# Designing a minibinder against FliS

The target is FliS, a bacterial flagellar export chaperone, here from the Terrabacteria group.

Target sequence: MNPYLKQYRQTQIDTAPKEQILLMLYDGAVRFLNQAKAGFAEKNIEKIHNNIVKVQNIITEFESTLDMKTGGEFAQNLFALYEYINNQLLLANIKKREECLDEALKHMTELRDTWRQAVKQFKAAGHSLDENDMDHYNSRVSTSEPDDEDNEDDDKMGEYI

Starting binder, a 63-residue helical miniprotein: SAREIVIKIIATILAGAAEDPEARRELERLMEELYREMERTGDPEDKKYASLAGSALSIFGVN

The predicted pose of the binder on its target:
Amino acid sequence: MNPYLKQYRQTQIDTAPKEQILLMLYDGAVRFLNQAKAGFAEKNIEKIHNNIVKVQNIITEFESTLDMKTGGEFAQNLFALYEYINNQLLLANIKKREECLDEALKHMTELRDTWRQAVKQFKAAGHSLDENDMDHYNSRVSTSEPDDEDNEDDDKMGEYI
Amino acid sequence: SAREIVIKIIATILAGAAEDPEARRELERLMEELYREMERTGDPEDKKYASLAGSALSIFGVN
């Protein structure tokens, strides 16, 4: 990873809702995985390759944020999971094994969904306590919140990677 | 399930549990609940969710 891009990303995390930035990265990764899967259906090798590389770049960003010194067993386990996903992506790209892409998509989707639900729970609690003018809307949203939490229209966070 | 416990853990971390004694105690209880659930099931998939919680702790720096 370019060290200047890493510094820019850290500044963004410090000045924006960090939980939303992580969710955007997870949503982007899942979107690129689905595009790579569409590439298999279209027999479009370039589409498969380009989208897999974008996912691997996002995984590299996740790995670069792990504090292996203070994170202990959790950081080591998450790094191992990301490395497993990277290996599945490599097999999908080099050997054209779509089942390896499906494995990567499964794990990334589960991580994204877990993070998304946690952010929803956090926002629902905060919005219910802090936003009187929006209480009616927040109450409805917290019980009927949709699953499409990316920045609509495929937020291009992955393009900056 | 471990995933449901992790969701609560991450939401508690995001709520700023490190500065609120009640929220910190809730986080400690949830972490104990998570480890007990992981020991009970022995399901290797549970490590995935526990590791996500650890990432949230690291990123949000609430020690």

The site is mostly helical, with the target's Phe74, Trp115 and Phe122 among its nonpolar residues and Lys18, Glu19 and Glu110 among its charged ones. Every structure and binding outcome here comes from computation, not measurement.

All mutations are in the binder. Each variant is compared with the parent sequence, the best design so far, which stays unchanged unless a variant beats it.

## Helix 1 and its neighbors

If we swap in Arg3Glu, does the binder hold the target any differently?

Result: Yes, it is predicted to lose much of its hold. Arg3 packs against the target's Thr114 and hydrogen-bonds to it, whereas the variant has no reliable placement. Glutamate is shorter and cannot donate that bond, which may explain the loss.

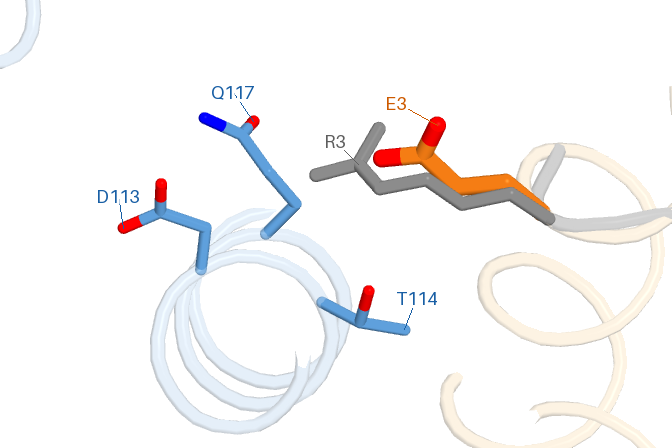
Arg3Glu overlaid on the parent's pose near target Asp113, Thr114 and Gln117, with the old side chain gray, the new one orange and target residues blue. In every panel, a dashed line is a polar contact in that particular model; the description keeps to bonds found in a majority of the models.

Suppose we introduce Ile10Trp and Tyr49Ser: what happens to binding?

Result: Predicted binding decreases sharply. Ile10 rests on the target's Trp115 and Ala118, and Tyr49 on its Thr114. Tryptophan may crowd one spot, or serine leave a gap at the other.

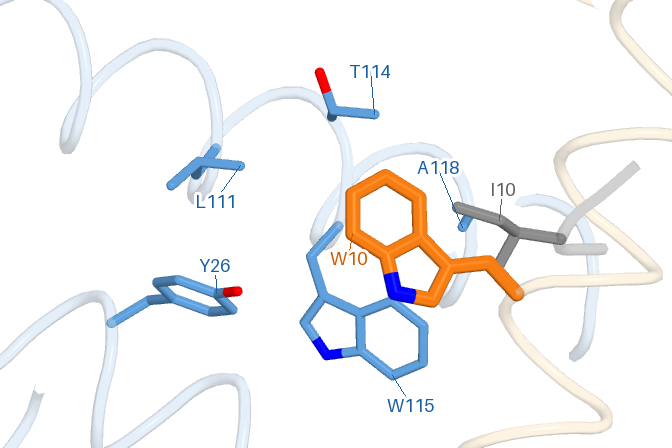
Ile10Trp near target Thr114, Trp115 and Ala118.

Is the effect of Leu14Val on affinity positive, negative or null?

Result: Strongly negative in the prediction, with no dependable pose. Leu14 lies against the target's Glu19 and Phe122. Valine is also nonpolar, but probably reaches too short a distance and suits a helix less well.

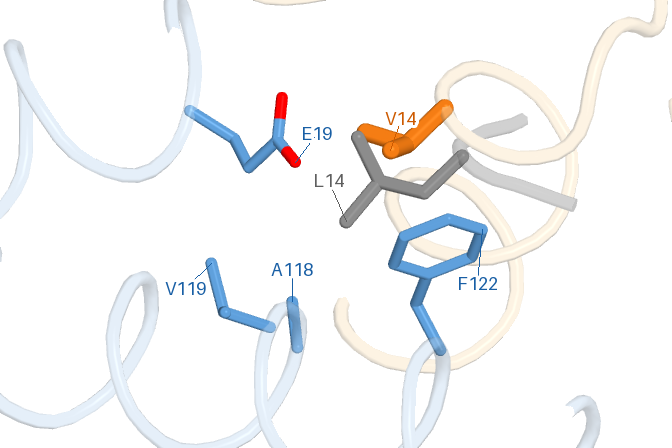
Leu14Val near target Glu19, Val119 and Phe122.

## Helices 3 and 1 along the target's 106–122 stretch

Does binding rise after Lys48Arg?

Result: No, it is predicted to fall steeply. Lys48 lies along the target's Leu81 and Leu111, hydrogen-bonds to His107 and forms a salt bridge with Glu110. Arginine keeps the charge, so its broader tip may be what fits poorly.

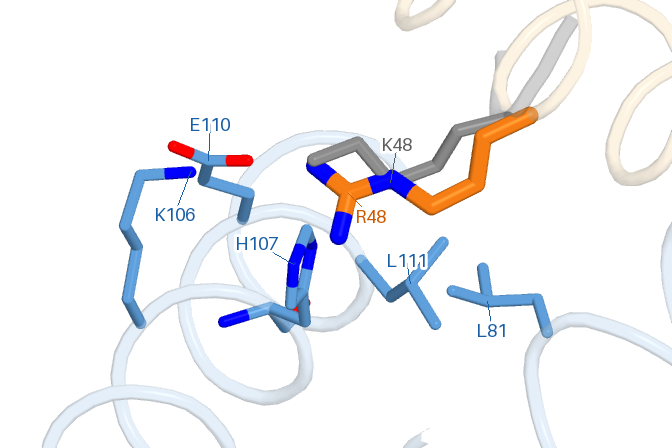
Lys48Arg overlaid on the parent's pose near target Leu81, His107 and Glu110.

With Ala15Glu and Tyr49Phe, does the binder's hold change?

Result: Yes, the modelled hold is far weaker. Ala15 only grazes the target's Phe122, while Tyr49 meets its Thr114. Either the added charge or the missing hydroxyl could be responsible.

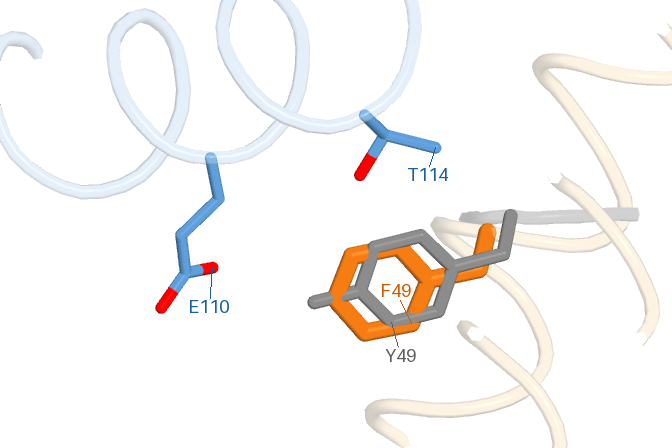
Tyr49Phe near target Glu110 and Thr114.

What happens to binding if we introduce Ile10Val and Ala15Lys?

Result: Expected binding drops a long way. Valine offers less surface to the target's Trp115 and Ala118, and lysine brings a long, charged chain toward its Phe122. Their effects cannot be separated.

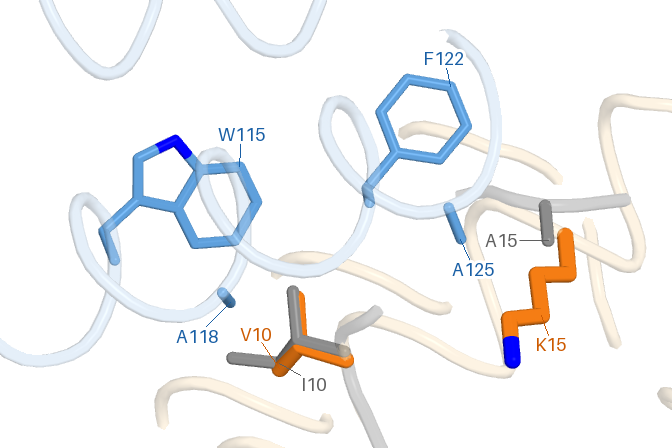
Ile10Val and Ala15Lys overlaid on the parent's pose near target Trp115, Ala118 and Phe122.

Do Lys8Leu and Leu52Lys have a positive, negative or null effect on affinity?

Result: Negative, by a wide predicted margin. Lys8 just brushes the target's Gln121, but Leu52 nestles against its Leu111, Thr114 and Trp115. Burying a charge there is the likelier cause, though it is not tested alone.

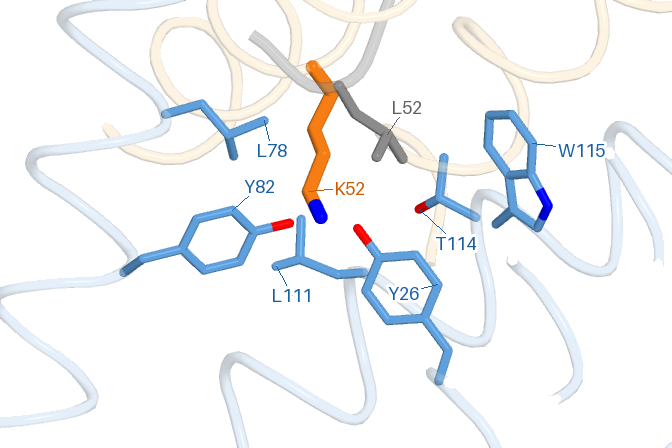
Leu52Lys overlaid on the parent's pose near target Leu111, Thr114 and Trp115.

## The binder's C-terminal end and helix 1

Does binding rise after Asn63Gln?

Result: Yes, predicted binding rises, and Gln63 joins the parent sequence. Neither amide touches the target consistently. The binder's Ala18 gains contact with the target's Phe122, but the contacts do not show how the mutation helps.

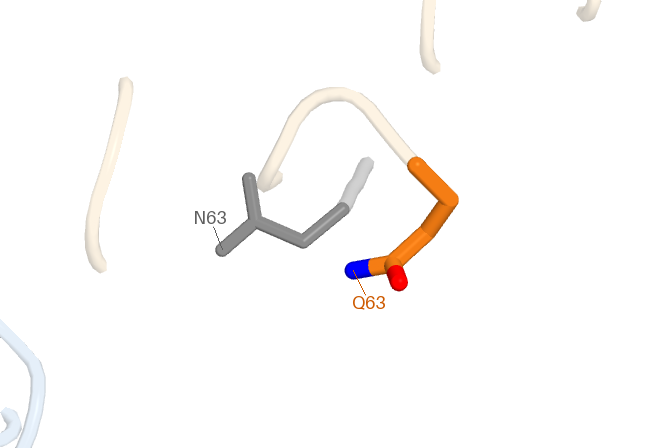
Asn63Gln, with no target residue close enough to draw.

If we swap in Leu14Glu and Phe60Trp, does the hold differ?

Result: Yes, the computed hold is largely lost. Leu14 meets the target's Glu19, Val119 and Phe122, and Phe60 its Lys18, Glu19, Leu22 and Trp115. The new glutamate may be repelled by the target's Glu19, or tryptophan may be too large.

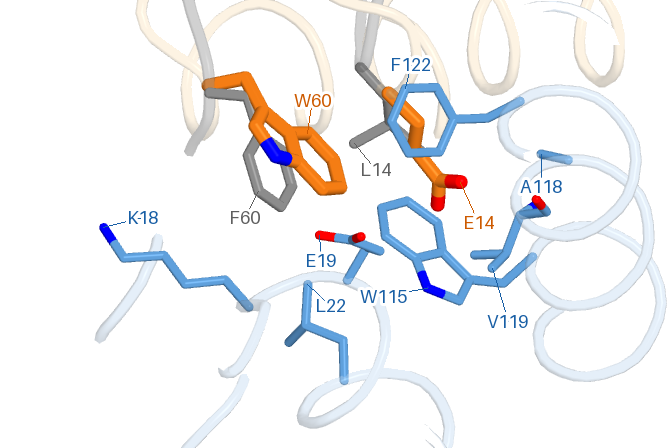
Leu14Glu and Phe60Trp overlaid on the parent's pose near target Lys18, Glu19, Trp115 and Phe122.

Suppose we make Ala11Gly and Ala15Gly: what becomes of binding?

Result: It decreases greatly in the model. Both alanines now touch the target's Phe122, and Ala11 also meets its Gln121. Glycines remove those methyl groups and probably loosen the helix.

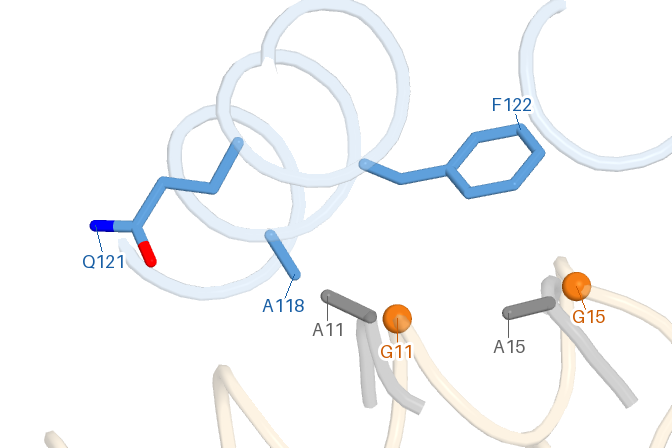
Ala11Gly and Ala15Gly near target Ala118, Gln121 and Phe122.

Is the effect of Ser55Thr with Ile59Glu positive, negative or null?

Result: Positive for predicted affinity, and both enter the parent sequence. Ser55 only skims the target's Leu66 and Leu78, whereas Thr55, with an extra methyl group, packs against its Trp115. Ile59 touches the target's Leu22 and Thr65; Glu59 instead forms a salt bridge with its Lys18 and a hydrogen bond with Thr65.

The binder also shifts, bringing its Ala53 and Leu57 onto the target's Phe74, with Leu57 reaching Gly71 too. Either mutation, or both, could drive the gain.

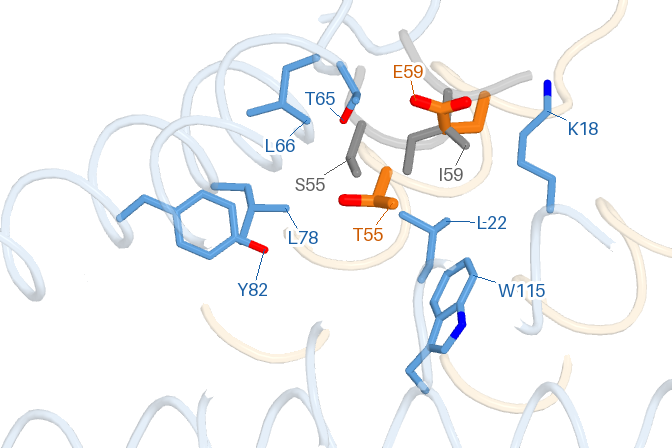
Ser55Thr and Ile59Glu near target Lys18, Thr65 and Trp115.

## Across the three helices

Does binding rise after Leu14Pro and Glu45Gly?

Result: No, the prediction is a steep fall. Removing Glu45 could ease repulsion from the target's Glu110, but proline gives up leucine's reach toward the target's Val119 and Phe122. Both new residues also tend to destabilize helices.

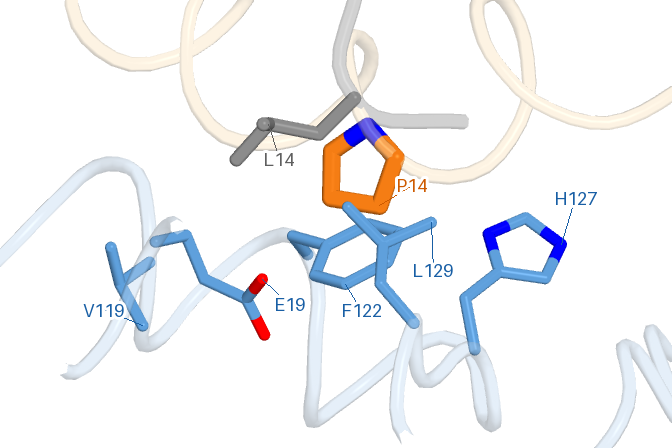
Leu14Pro overlaid on the parent's pose near target Glu19, Val119 and Phe122.

With Ser58Val, does the binder hold on any differently?

Result: Yes, its predicted hold weakens. Ser58 sits against the target's Leu66 and Asp67 and hydrogen-bonds to the Asp67 backbone. Valine has no hydroxyl and makes only glancing contact, which plausibly explains the decline. The binder's Thr55 gains a contact, but its Lys48, Ala50 and Ser51 each lose some packing.

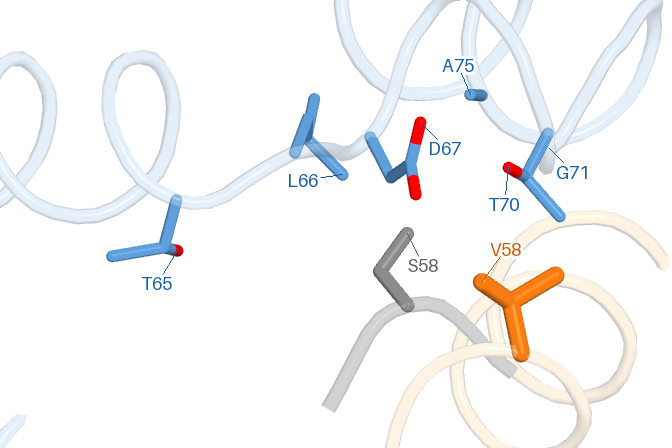
Ser58Val near target Leu66, Asp67, Thr70 and Gly71.

What happens to binding with Met31Trp and Leu34Pro?

Result: Modelled binding decreases drastically. Both original residues lean on the target's Phe74. Tryptophan may overfill the space, and proline may break helix 2.

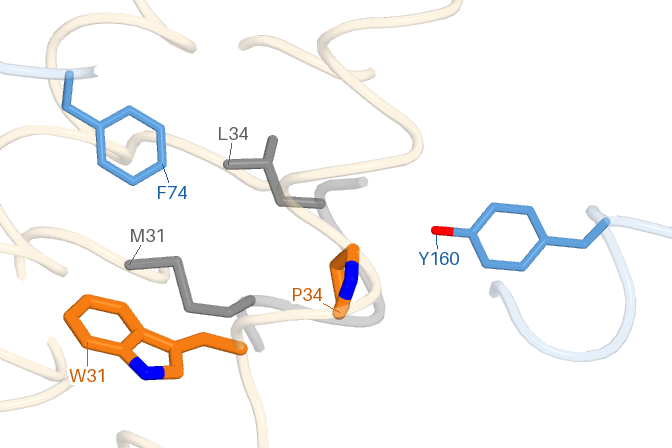
Met31Trp and Leu34Pro overlaid on the parent's pose near target Phe74 and Tyr160.

Do Glu33Leu and Glu37Pro affect affinity positively, negatively or not at all?

Result: Very negatively, as computed. Neither glutamate has a lasting contact with the target, so contacts do not explain this. A proline within helix 2 may damage the binder's own fold.

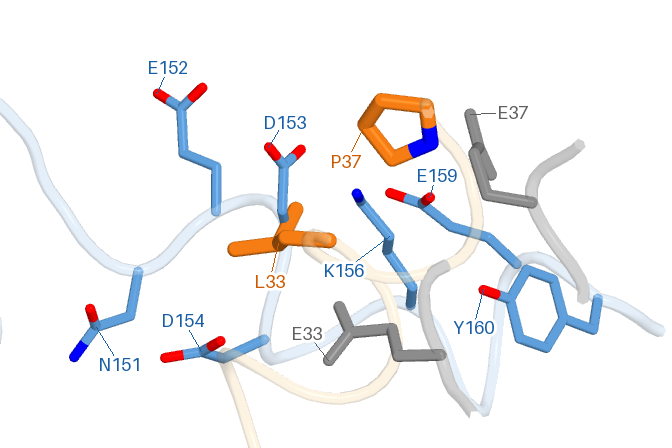
Glu33Leu and Glu37Pro overlaid on the parent's pose near target Asp153, Lys156 and Tyr160.

Does binding rise after Tyr35Lys and Ala53Leu?

Result: Yes, it is predicted to rise, and the parent sequence takes both. Position 35 has no regular target contact before or after. Position 53 stays on the target's Phe74, where leucine may cover more of the ring, though the pair is only tested together. Elsewhere, the binder's Arg3 regains packing against target Thr114, while its Leu52 loses target Leu111.

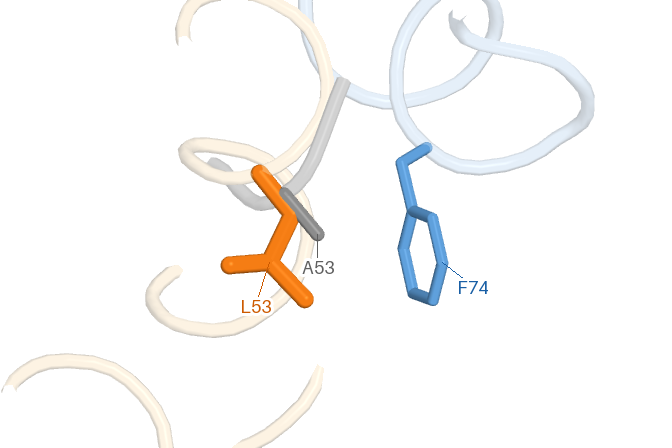
Ala53Leu beside target Phe74.

## Around the target's Glu19

If we swap in Glu22Asn and Phe60Leu, does the hold change?

Result: Yes, it is expected to weaken. The binder's position 22 makes no stable target contact either way. Phe60 spans the target's Lys18, Glu19 and Trp115, but Leu60 keeps only Lys18, and the binder's Glu59 stops packing against that lysine. The missing ring is the probable cause.

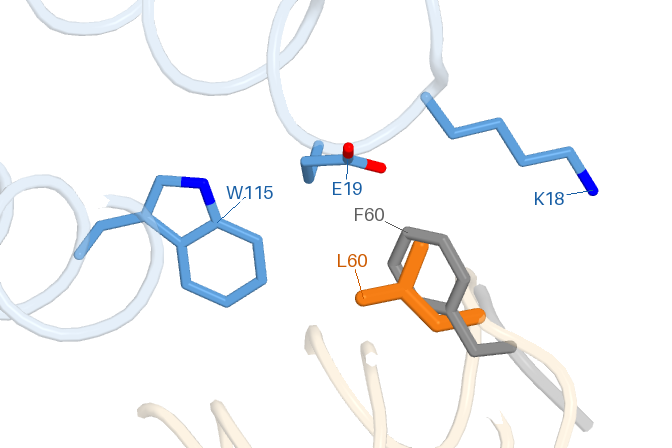
Phe60Leu near target Lys18, Glu19 and Trp115.

And what happens to binding with Leu14Phe and Glu22Asn?

Result: Predicted binding stays about the same, so neither is kept. Phe14 retains leucine's contacts and adds the target's Trp115 and Ala118, so a larger nonpolar residue seems to fit without clear benefit. Asn22 again stays clear of the target, and its presence in this neutral variant points further to Phe60Leu as the cause of the previous loss.

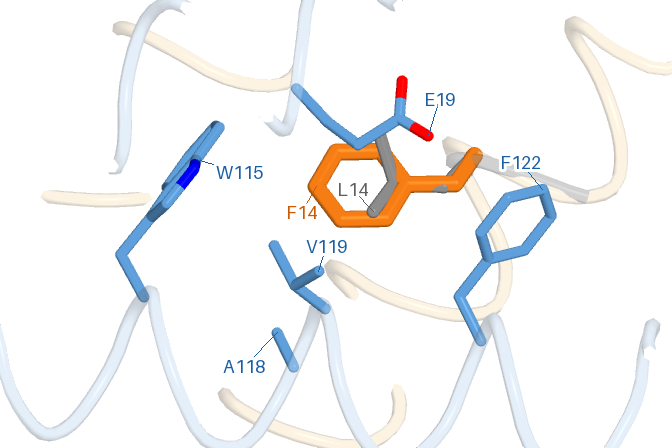
Leu14Phe near target Glu19, Trp115, Ala118, Val119 and Phe122.

## What this target wants

The best design carries Tyr35Lys, Ala53Leu, Ser55Thr, Ile59Glu and Asn63Gln. It is predicted to bind far better than the start, with a confidently modelled interface.

Final sequence: SAREIVIKIIATILAGAAEDPEARRELERLMEELKREMERTGDPEDKKYASLLGTALSEFGVQ

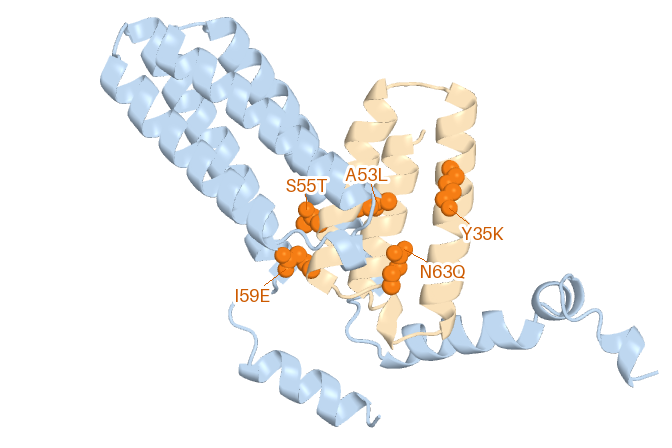
The final complex, with the target pale blue, the binder pale orange and side chains that differ from the start as orange spheres.

The predictions favor nonpolar cover for the target's aromatic residues. Its Trp115 is met by the binder's Ile10, Leu52, Thr55 and Phe60, and its Phe74 by Met31, Leu53 and Leu57. Its Phe122 takes alanines at binder positions 11 and 15 and a sizable nonpolar residue, leucine or phenylalanine, at 14.

Around these patches, the predictions favor closely matched polar partners: the binder's Arg3 for target Thr114 and Gln117, Lys48 for His107 and Glu110, Ser58 for the Asp67 backbone, and Glu59 for Lys18 and Thr65.

They disfavor glutamate at 3, valine at 14 or 58, and even arginine at 48. Judging from paired mutations, they also argue against charges in the nonpolar patches, a smaller residue at 60, and proline or glycine within the helices.